The starting design was an 88-residue minibinder that laid its second helix and first two strands against Replication factor A protein 3 from Palpitomonas bilix.

Target sequence: MNSRRVSAQEVKTGAVGVGQQVTFVGRVASVNEGSAVFEDANKETLAVWAGLGTNYTAGTVFEVVGAVMEDRSIKESRCISFGEDFDLENYGSTLKLLKAKGSEIM

Starting design: SPDIRIEDLIFEKDGKPYRIKIILDRKKKRFEVIVFDEKGNSLSISQNPNDPNSKLILKSNNPDILKDKITKSLLKSFAAIAAGQLQQ

Predicted complex (target, then binder):
């Protein structure tokens, strides 16, 4: 069973529960000690705590799989870099299209 | 078949339609995404994201489509989503 793909707003507003595994895609806006602030396709920000060995780089888009924390951040368990040139706007549009169709591939 | 899922979608960008076909094969743990432009040119990607030896397979029927930034962006976006559906 795959984790649900979520927006930053869904995490921050509580649309997904604490402890729930989620998949989040966003661009790193700033890097902190052990964490980073991401901006998603809707320009909403979300804090992500790095998993073991993960190094976030400002400007890079990552796909993050992790658990929603009580402070409405994500604790990353794994991630994949999509690079700096990944078109996050088009990604957001593809998700909206799939959700509107009720697609099973979400 | 619950093992194979096929999606056909239309994505519009800048007034131009792109047709997208997504094939998930849960038994073989692989996916394929094909993006067609309005001229019938196609670019596809396939991979088994759960197989560490799986190689990315990229095919096109016209090398000029490789220069189309929108086609490549759509391919990457849908491939990311498809791969996530196959991961444990």
């Amino acid at each position: 069973m795959n984790s649900r793909r979520v927006s930053a707003q869904e995490v921050k507003t509580g649309a997904v529960g604490v402890g729930q595994q989620v998949t989040f895609v966003g661009r790193v806006a700033s890097v902190n000690e052990g964490s980073a602030v991401f901006e998603d396709a809707n320009k909403e920000t979300l804090a992500v705590w790095a998993g073991l060995g993960t190094n976030y780089t400002a400007g890079t888009v990552f796909e993050v799989v992790g658990a929603v924390m009580e402070d409405r951040s994500i604790k990353e368990s794994r991630c994949i870099s999509f690079g700096e040139d990944f078109d996050l706007e088009n990604y957001g549009s593809t998700l909206k299209l799939l959700k509107a169709k009720g697609s099973e591939i979400m | 078949s619950p093992d194979i899922r096929i999606e056909d979608l239309i994505f519009e960008k800048d007034g131009k339609p792109y047709r997208i076909k997504i094939i998930l094969d849960r038994k073989k743990k692989r996916f394929e995404v094909i993006v067609f432009d309005e001229k019938g040119n196609s670019l596809s990607i396939s991979q088994n994201p759960n197989d560490p030896n799986s190689k990315l397979i990229l095919k096109s029927n016209n090398p000029d489509i490789l220069k189309d930034k929108i086609t490549k962006s759509l391919l990457k976006s849908f491939a990311a989503i498809a791969a996530g559906q196959l991961q444990q």

The binder's helix carried Ser77, Phe78 and Ile81 onto a target helix bearing Tyr91, Thr94, Leu95 and Leu98, while its far end approached the target's N-terminus. The first strand ran alongside the same target helix and reached the C-terminal tail, where both strands met the target's Ile105. All structures and outcomes here are computed, and none was tested experimentally.

The first variant put leucine in place of the binder's Arg5, valine in place of Ile10 and alanine in place of Ser73. The modelled interaction got much weaker, and no reliable pose emerged. Arginine had formed a salt bridge with the target's Glu104, and serine a hydrogen bond with its Asn90. Neither replacement has a polar group to do that work.

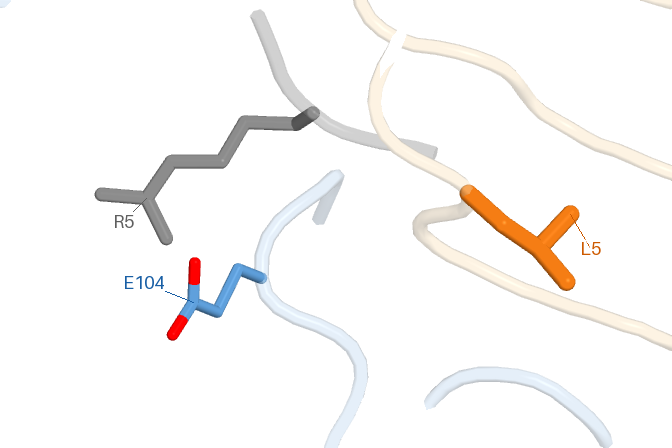
Leucine (orange) in place of the binder's Arg5 (gray), overlaid on the earlier pose beside the target's Glu104 (blue). Only one of the repeated predictions is pictured each time, with dashes for its possible hydrogen bonds; the text goes by what most predictions agree on, which may be fewer bonds.

Phenylalanine in place of Ile22, with glycine in place of Phe78, scored far below the starting design. Ile22 had rested on the target's Ile105, and Phe78 on its Thr94 and Leu98. The variant could not be placed with confidence, but glycine removes a large hydrophobic surface and tends to loosen helices, while the new ring may have crowded the tail.

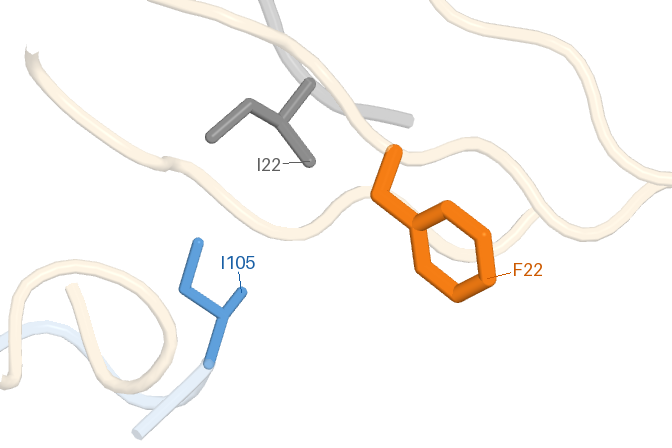
Phenylalanine in place of Ile22, overlaid on the earlier pose near the target's Ile105.

With glutamate in place of Ile81 and tyrosine in place of Gln87, the predicted effect was strongly negative. Ile81 had nestled among the target's Tyr91, Leu95, Leu98 and Ile105, whereas Gln87 only grazed the surface. Burying a charge among such greasy side chains is costly, a plausible reason why no convincing pose remained.

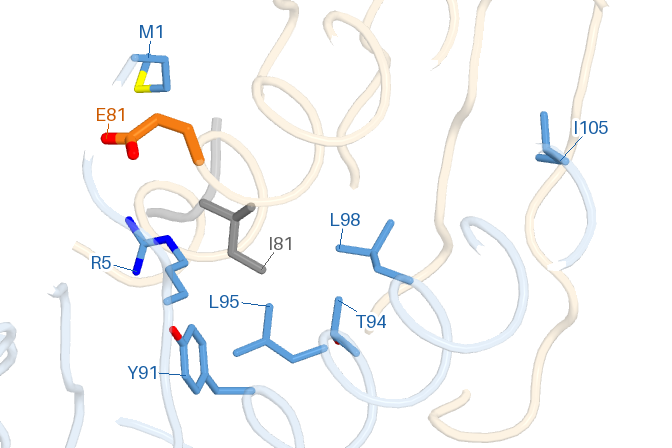
Glutamate in place of Ile81, with target residues including Tyr91, Leu95, Leu98 and Ile105.

Isoleucine in place of Leu9 and leucine in place of Gln87 together underperformed in silico, leaving the pose uncertain. Leu9 had lain against the target's Leu97, Leu98 and Lys101. Isoleucine is similarly hydrophobic but branches closer to the backbone, so it may have fitted differently, though the two changes cannot be separated here.

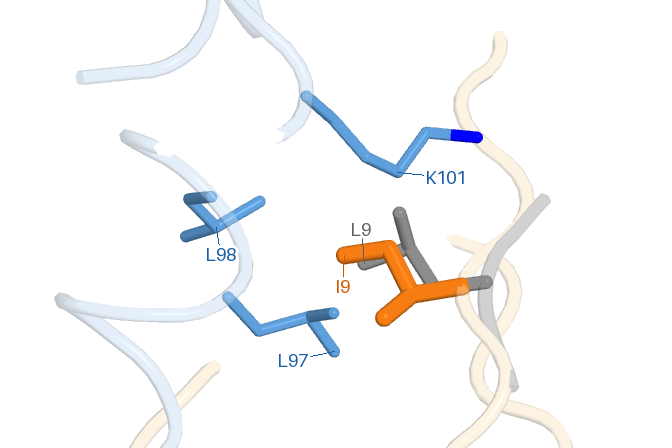
Isoleucine in place of Leu9, overlaid on the earlier pose by the target's Leu97, Leu98 and Lys101.

Lysine in place of Glu7, paired with glycine in place of Ala80, made the design far less likely to bind, by the model. Glu7 had hydrogen-bonded to the target's Ser103 and leaned on Ile105. Ala80 had touched the target's Phe82 and bonded through its backbone to the target's Arg5. The charge reversal, the more flexible helix or both may explain the lack of a dependable pose.

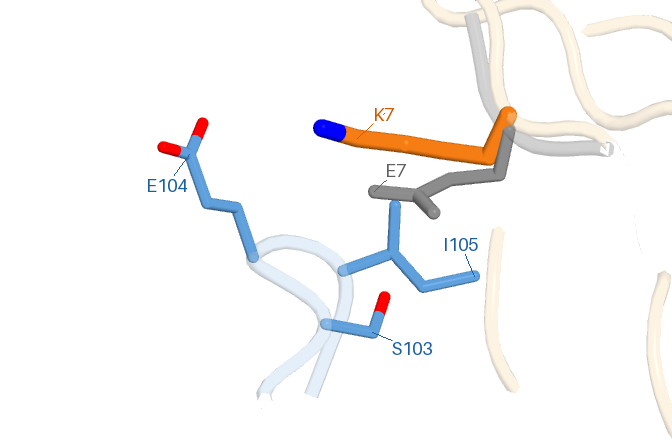
Lysine in place of Glu7, overlaid on the earlier pose with the target's Ser103, Glu104 and Ile105.

A variant with tyrosine in place of Ser73 and leucine in place of Gln85 scored far lower and found no settled position. Tyrosine is much bulkier than the serine that had bonded to the target's Asn90. Leucine could in principle cover the target's Ile105 as Gln85 had, but its side chain cannot hydrogen-bond to the backbone of the neighboring Met106.

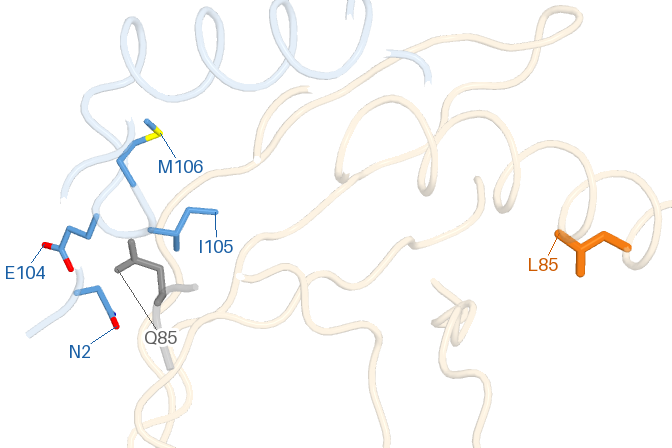
Leucine in place of Gln85, overlaid on the earlier pose near the target's Asn2, Ile105 and Met106.

Next came tyrosine in place of the binder's Arg5, threonine in place of Glu7 and glutamate in place of Gln85. The modelled interaction weakened sharply, with no trustworthy pose. All three original residues had engaged the target's tail. The changes removed the positive partner of the target's Glu104, shortened the side chain reaching its Ser103 and brought a negative charge near its C-terminus.

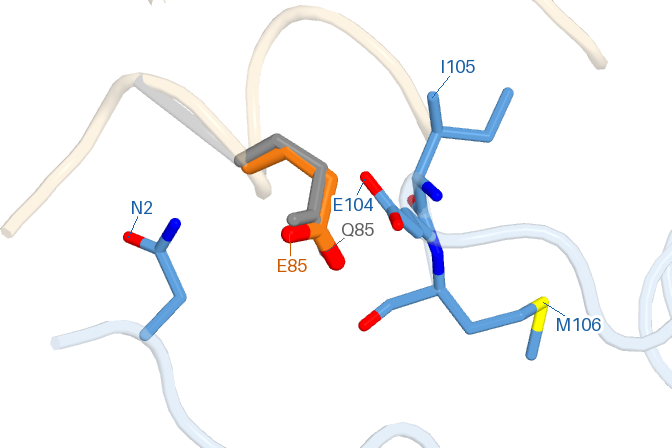
Glutamate in place of Gln85, overlaid on the earlier pose beside the target's Asn2 and Glu104 through Met106.

Asparagine in place of Phe78 and proline in place of Gly84 had a large negative predicted effect. The model could not position this variant reliably. Asparagine is a small, polar substitute for a ring lying on the target's Thr94 and Leu98, and proline could have distorted the helix where the backbone of Gly84 had bonded to the target's Asn2.

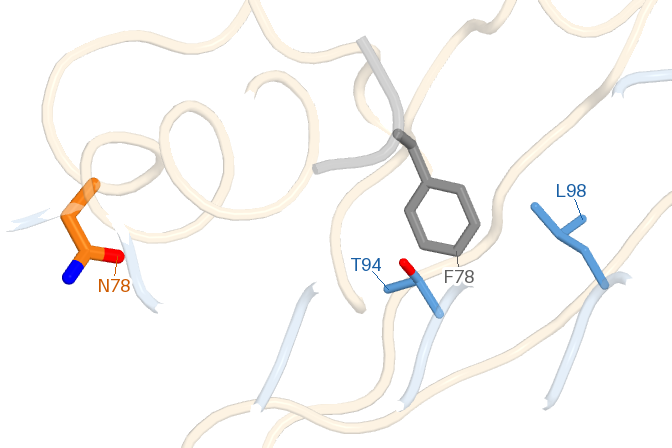
Asparagine in place of Phe78, overlaid on the earlier pose against the target's Thr94 and Leu98.

Tyrosine in place of Ala80, together with tyrosine in place of Leu86, scored below the starting design. Ala80 had sat against the target's Phe82, and Leu86 had only brushed its Asn2. There may have been too little room for a ring at position 80, although the pose was too uncertain to confirm it.

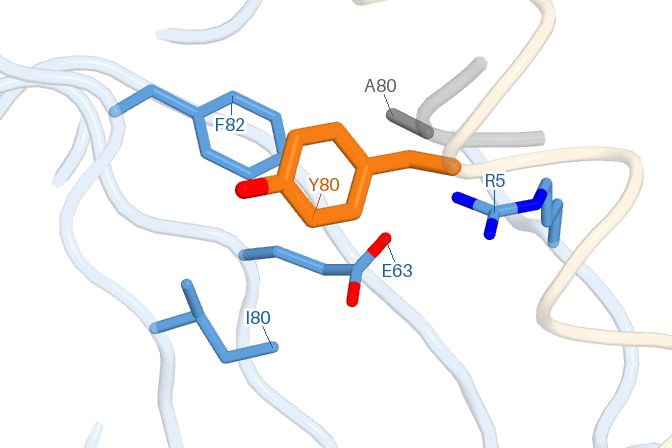
Tyrosine in place of Ala80, among the target's Arg5, Glu63, Ile80 and Phe82.

Glutamine in place of Phe11, aspartate in place of Phe78 and isoleucine in place of Gln85 underperformed badly in silico. Phe11 had covered the target's Ser93 and Leu97, so two rings on the target helix gave way to polar groups. That loss, along with the side-chain hydrogen bond of Gln85, could explain why no firm pose survived.

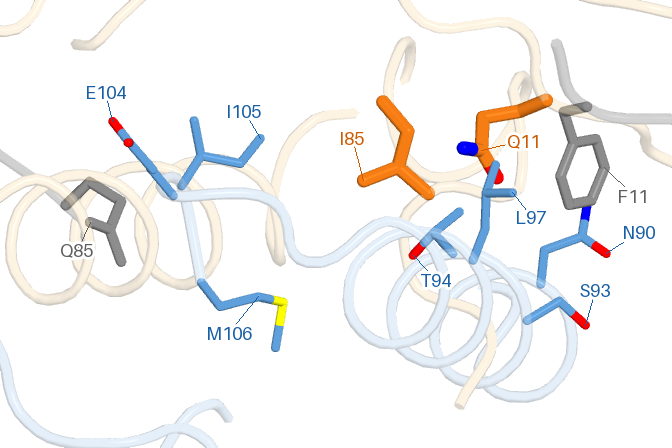
Glutamine in place of Phe11 and isoleucine in place of Gln85, overlaid on the earlier pose with target residues including Ser93, Leu97, Ile105 and Met106.

By the model, leucine in place of Ser73 and tyrosine in place of Gln87 left the design much less likely to bind. No credible pose was found. Leucine cannot reproduce the serine hydroxyl's bond to the target's Asn90, but tyrosine at position 87 had also featured in an earlier large drop, so either change could have been responsible.

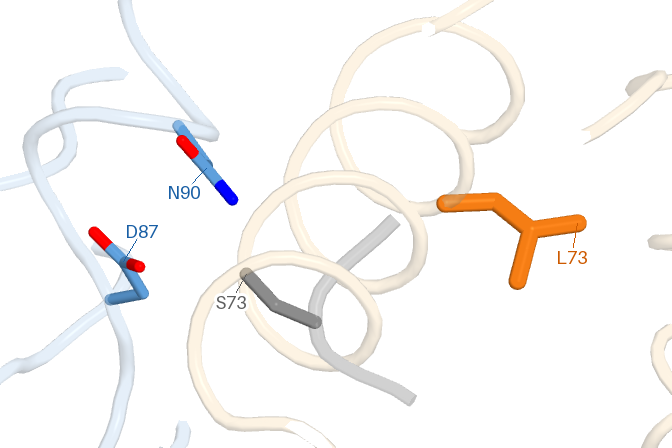
Leucine in place of Ser73, overlaid on the earlier pose near the target's Asp87 and Asn90.

Glutamine in place of Lys13, aspartate in place of Gly84 and glutamine in place of Leu86 scored far below the starting design, without a reliable pose. Lys13 and Leu86 had made only glancing contact, with the target's Asn2 near the leucine and its Asn90 near the lysine. Aspartate added bulk and charge where the backbone of Gly84 met the target's Asn2, perhaps obstructing that close approach.

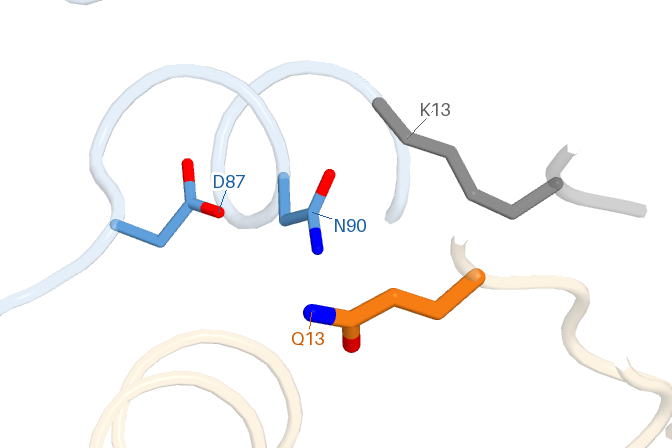
Glutamine in place of Lys13, overlaid on the earlier pose by the target's Asp87 and Asn90.

With isoleucine in place of Leu74 and leucine in place of Gln87, the modelled interaction got much stronger, and this variant became the working design. Both new side chains stayed peripheral: Ile74 skimmed the target's Asn90 rather than its Thr94, and Leu87 lay lightly against its Met1, Glu63, Arg78 and Ile80.

The clearer differences were elsewhere. The binder's Ser77 gained a hydrogen bond to the backbone of the target's Tyr91, Ile81 traded the target's Ile105 for Thr94, and Leu9 lost touch with the target's Leu98. This suggests that the helix settled into a better seat. Leu87 had already appeared in a lower-scoring variant, so its effect seems to depend on the accompanying change, and neither substitution can take sole credit.

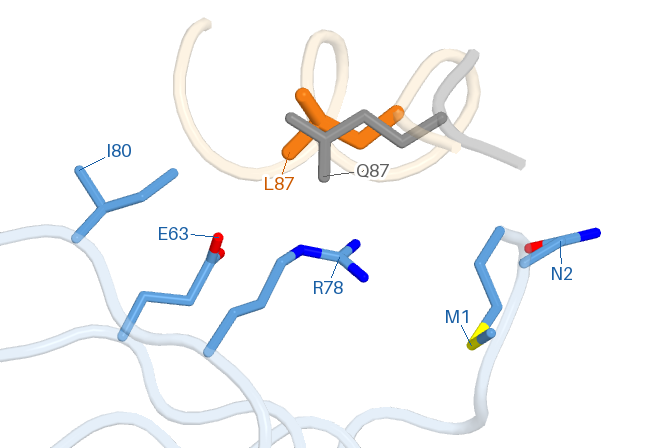
Leucine in place of Gln87, with the target's Met1, Asn2, Glu63, Arg78 and Ile80.

Alanine in place of Leu9, proline in place of Leu24 and valine in place of Ile81 scored far below the working design. Leu9 had been touching the target's Lys101, Leu24 its Ile105, and Ile81 the hydrophobic face of its helix. Each change trimmed a packing side chain, and proline also disrupts strand pairing, which may be why the pose became unreliable.

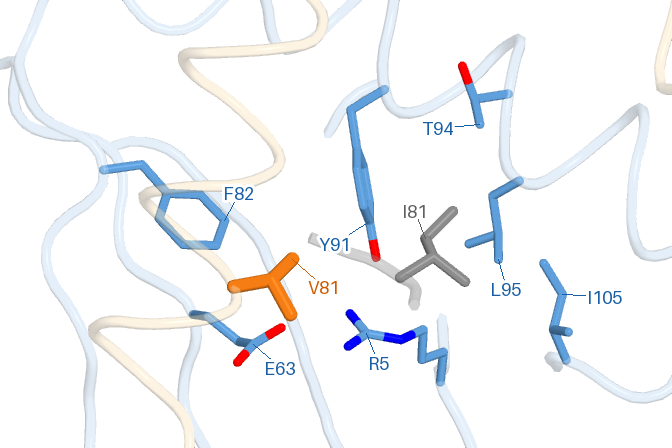
Valine in place of Ile81, overlaid on the earlier pose with target residues including Tyr91, Thr94 and Leu95.

Lysine in place of the binder's Arg5, valine in place of Ile20 and glutamine in place of Lys76 outperformed the working design in silico, and all three were carried forward. Lysine preserved the salt bridge to the target's Glu104, though with less packing. Position 20 still had no steady contact, and position 76 still only grazed the target's Phe86. Phe11 picked up the target's Thr94, while Gln85 lost a hydrogen bond to the backbone of its Ile105. These small shifts do not clearly explain the gain.

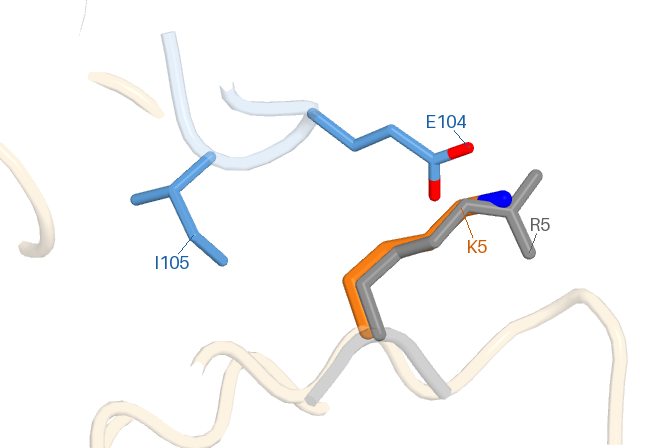
Lysine in place of the binder's Arg5, beside the target's Glu104 and Ile105.

The predicted effect of glycine in place of Ser77 and isoleucine in place of Gln85 was negative. Serine had hydrogen-bonded to the target's Asn90 and the backbone of Tyr91, and pressed against Tyr91 and Thr94; glycine hardly reached any of them. Isoleucine kept the contacts with the target's Ile105 and Met106, making the missing serine the likelier cause. The binder's Ala80 and Ile81 also let go of the target's Arg5, and Phe11 of its Thr94.

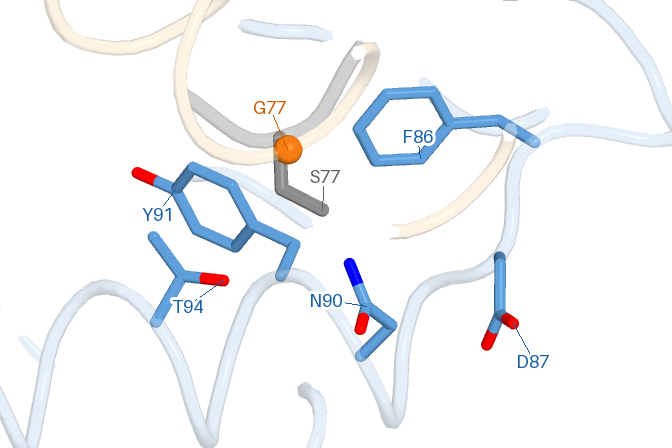
Glycine in place of Ser77, with target residues including Asn90, Tyr91 and Thr94.

Histidine in place of Phe78, glutamate in place of Gln85 and phenylalanine in place of Leu87 greatly weakened the modelled interaction. The pose was left in doubt. Histidine offers a smaller, more polar ring to the target's Thr94 and Leu98, while glutamate sets a charge against its Ile105 and Met106. Phenylalanine added bulk at the edge, with unknown effect.

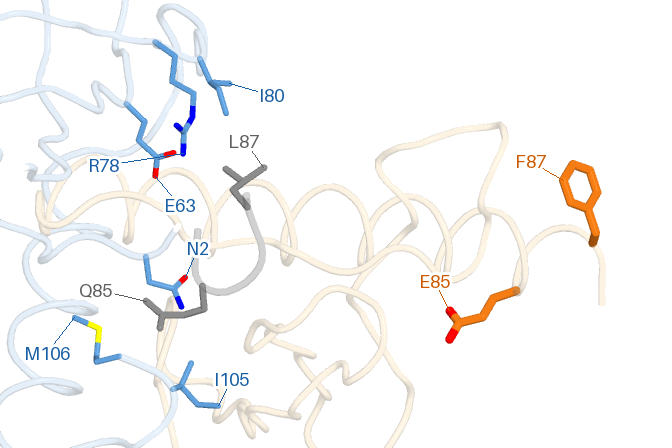
Glutamate in place of Gln85 and phenylalanine in place of Leu87, overlaid on the earlier pose with target residues including Arg78, Ile80, Ile105 and Met106.

Histidine in place of Glu7 and tyrosine in place of Ile81 scored far below the working design. Histidine stayed on the target's Ile105 but bonded to the backbone of Glu104 instead of to Ser103. Tyrosine reached the target's Leu98 and Ile105, giving up the contacts isoleucine had made with the target's Arg5, Tyr91, Thr94 and Leu95. The ring was probably too large for that hollow. Neighbors shifted too: Ala80 lost its bond to the target's Arg5 and met its Tyr91, and Leu87 settled on the target's Ile80.

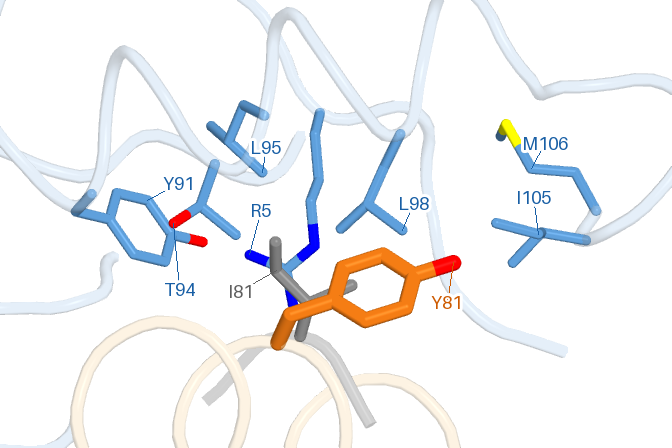
Tyrosine in place of Ile81, with target residues including Tyr91, Leu95, Leu98 and Ile105.

Valine in place of Ile22, alanine in place of Ser73 and arginine in place of Leu87 made binding far less likely, by the model, and yielded no dependable pose. Valine offered less surface to the target's Ile105, and arginine brought a like charge near the target's Arg78. Ser73 had been lying against the target's Asp87 and bonding to Asn90 through its backbone, which alanine could still do, so its share of the loss is unclear.

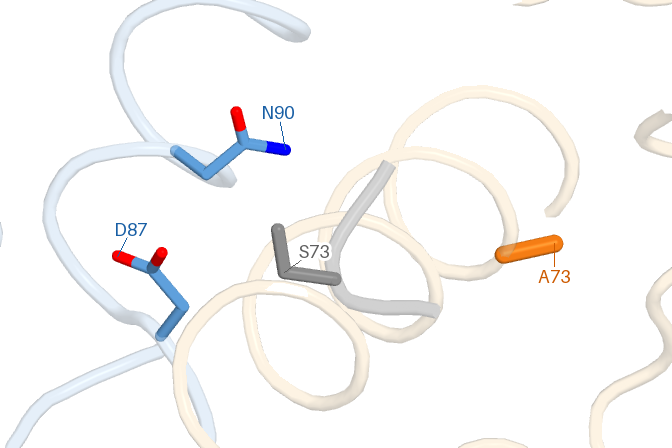
Alanine in place of Ser73, overlaid on the earlier pose near the target's Asp87 and Asn90.

The best design overall was therefore the one combining Lys5, Val20, Ile74, Gln76 and Leu87. It scored far above the starting design, with a confidently predicted interface.

Final design: SPDIKIEDLIFEKDGKPYRVKIILDRKKKRFEVIVFDEKGNSLSISQNPNDPNSKLILKSNNPDILKDKITKSILQSFAAIAAGQLLQ

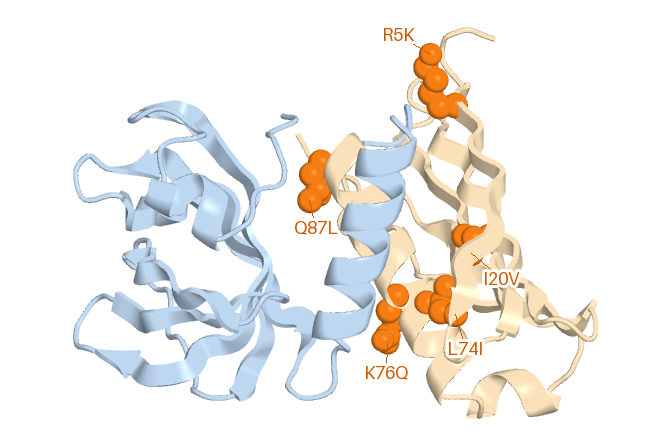
The final complex, with the target in pale blue, the binder in pale orange and the side chains that differ from the start as orange spheres.

Against this target, the predictions favor a closely fitted hydrophobic center: a mid-sized branched side chain like the binder's Ile81 among the target's Tyr91, Thr94, Leu95 and Leu98, flanked by Phe78, Phe11 and Leu9 along the same target helix. They favor small residues where the chains come close, with Ser77 hydrogen-bonding to the target's Asn90 and Tyr91, Ser73 nearby, Ala80 against the target's Phe82 and glycine at position 84. At the target's tail, they favor a positive charge at binder position 5 for Glu104, glutamate at position 7 for Ser103, and Ile22, Leu24 and Gln85 around Ile105.

Since changes always came in groups, the evidence for any one position is indirect. Even so, the predictions argue against charge or altered size at binder position 81, polar replacements for the two interface phenylalanines, bulk at the close approaches, and new glycines or prolines in the helix and strands. The predicted gains came from modest changes around the rim that left the central side chains in place.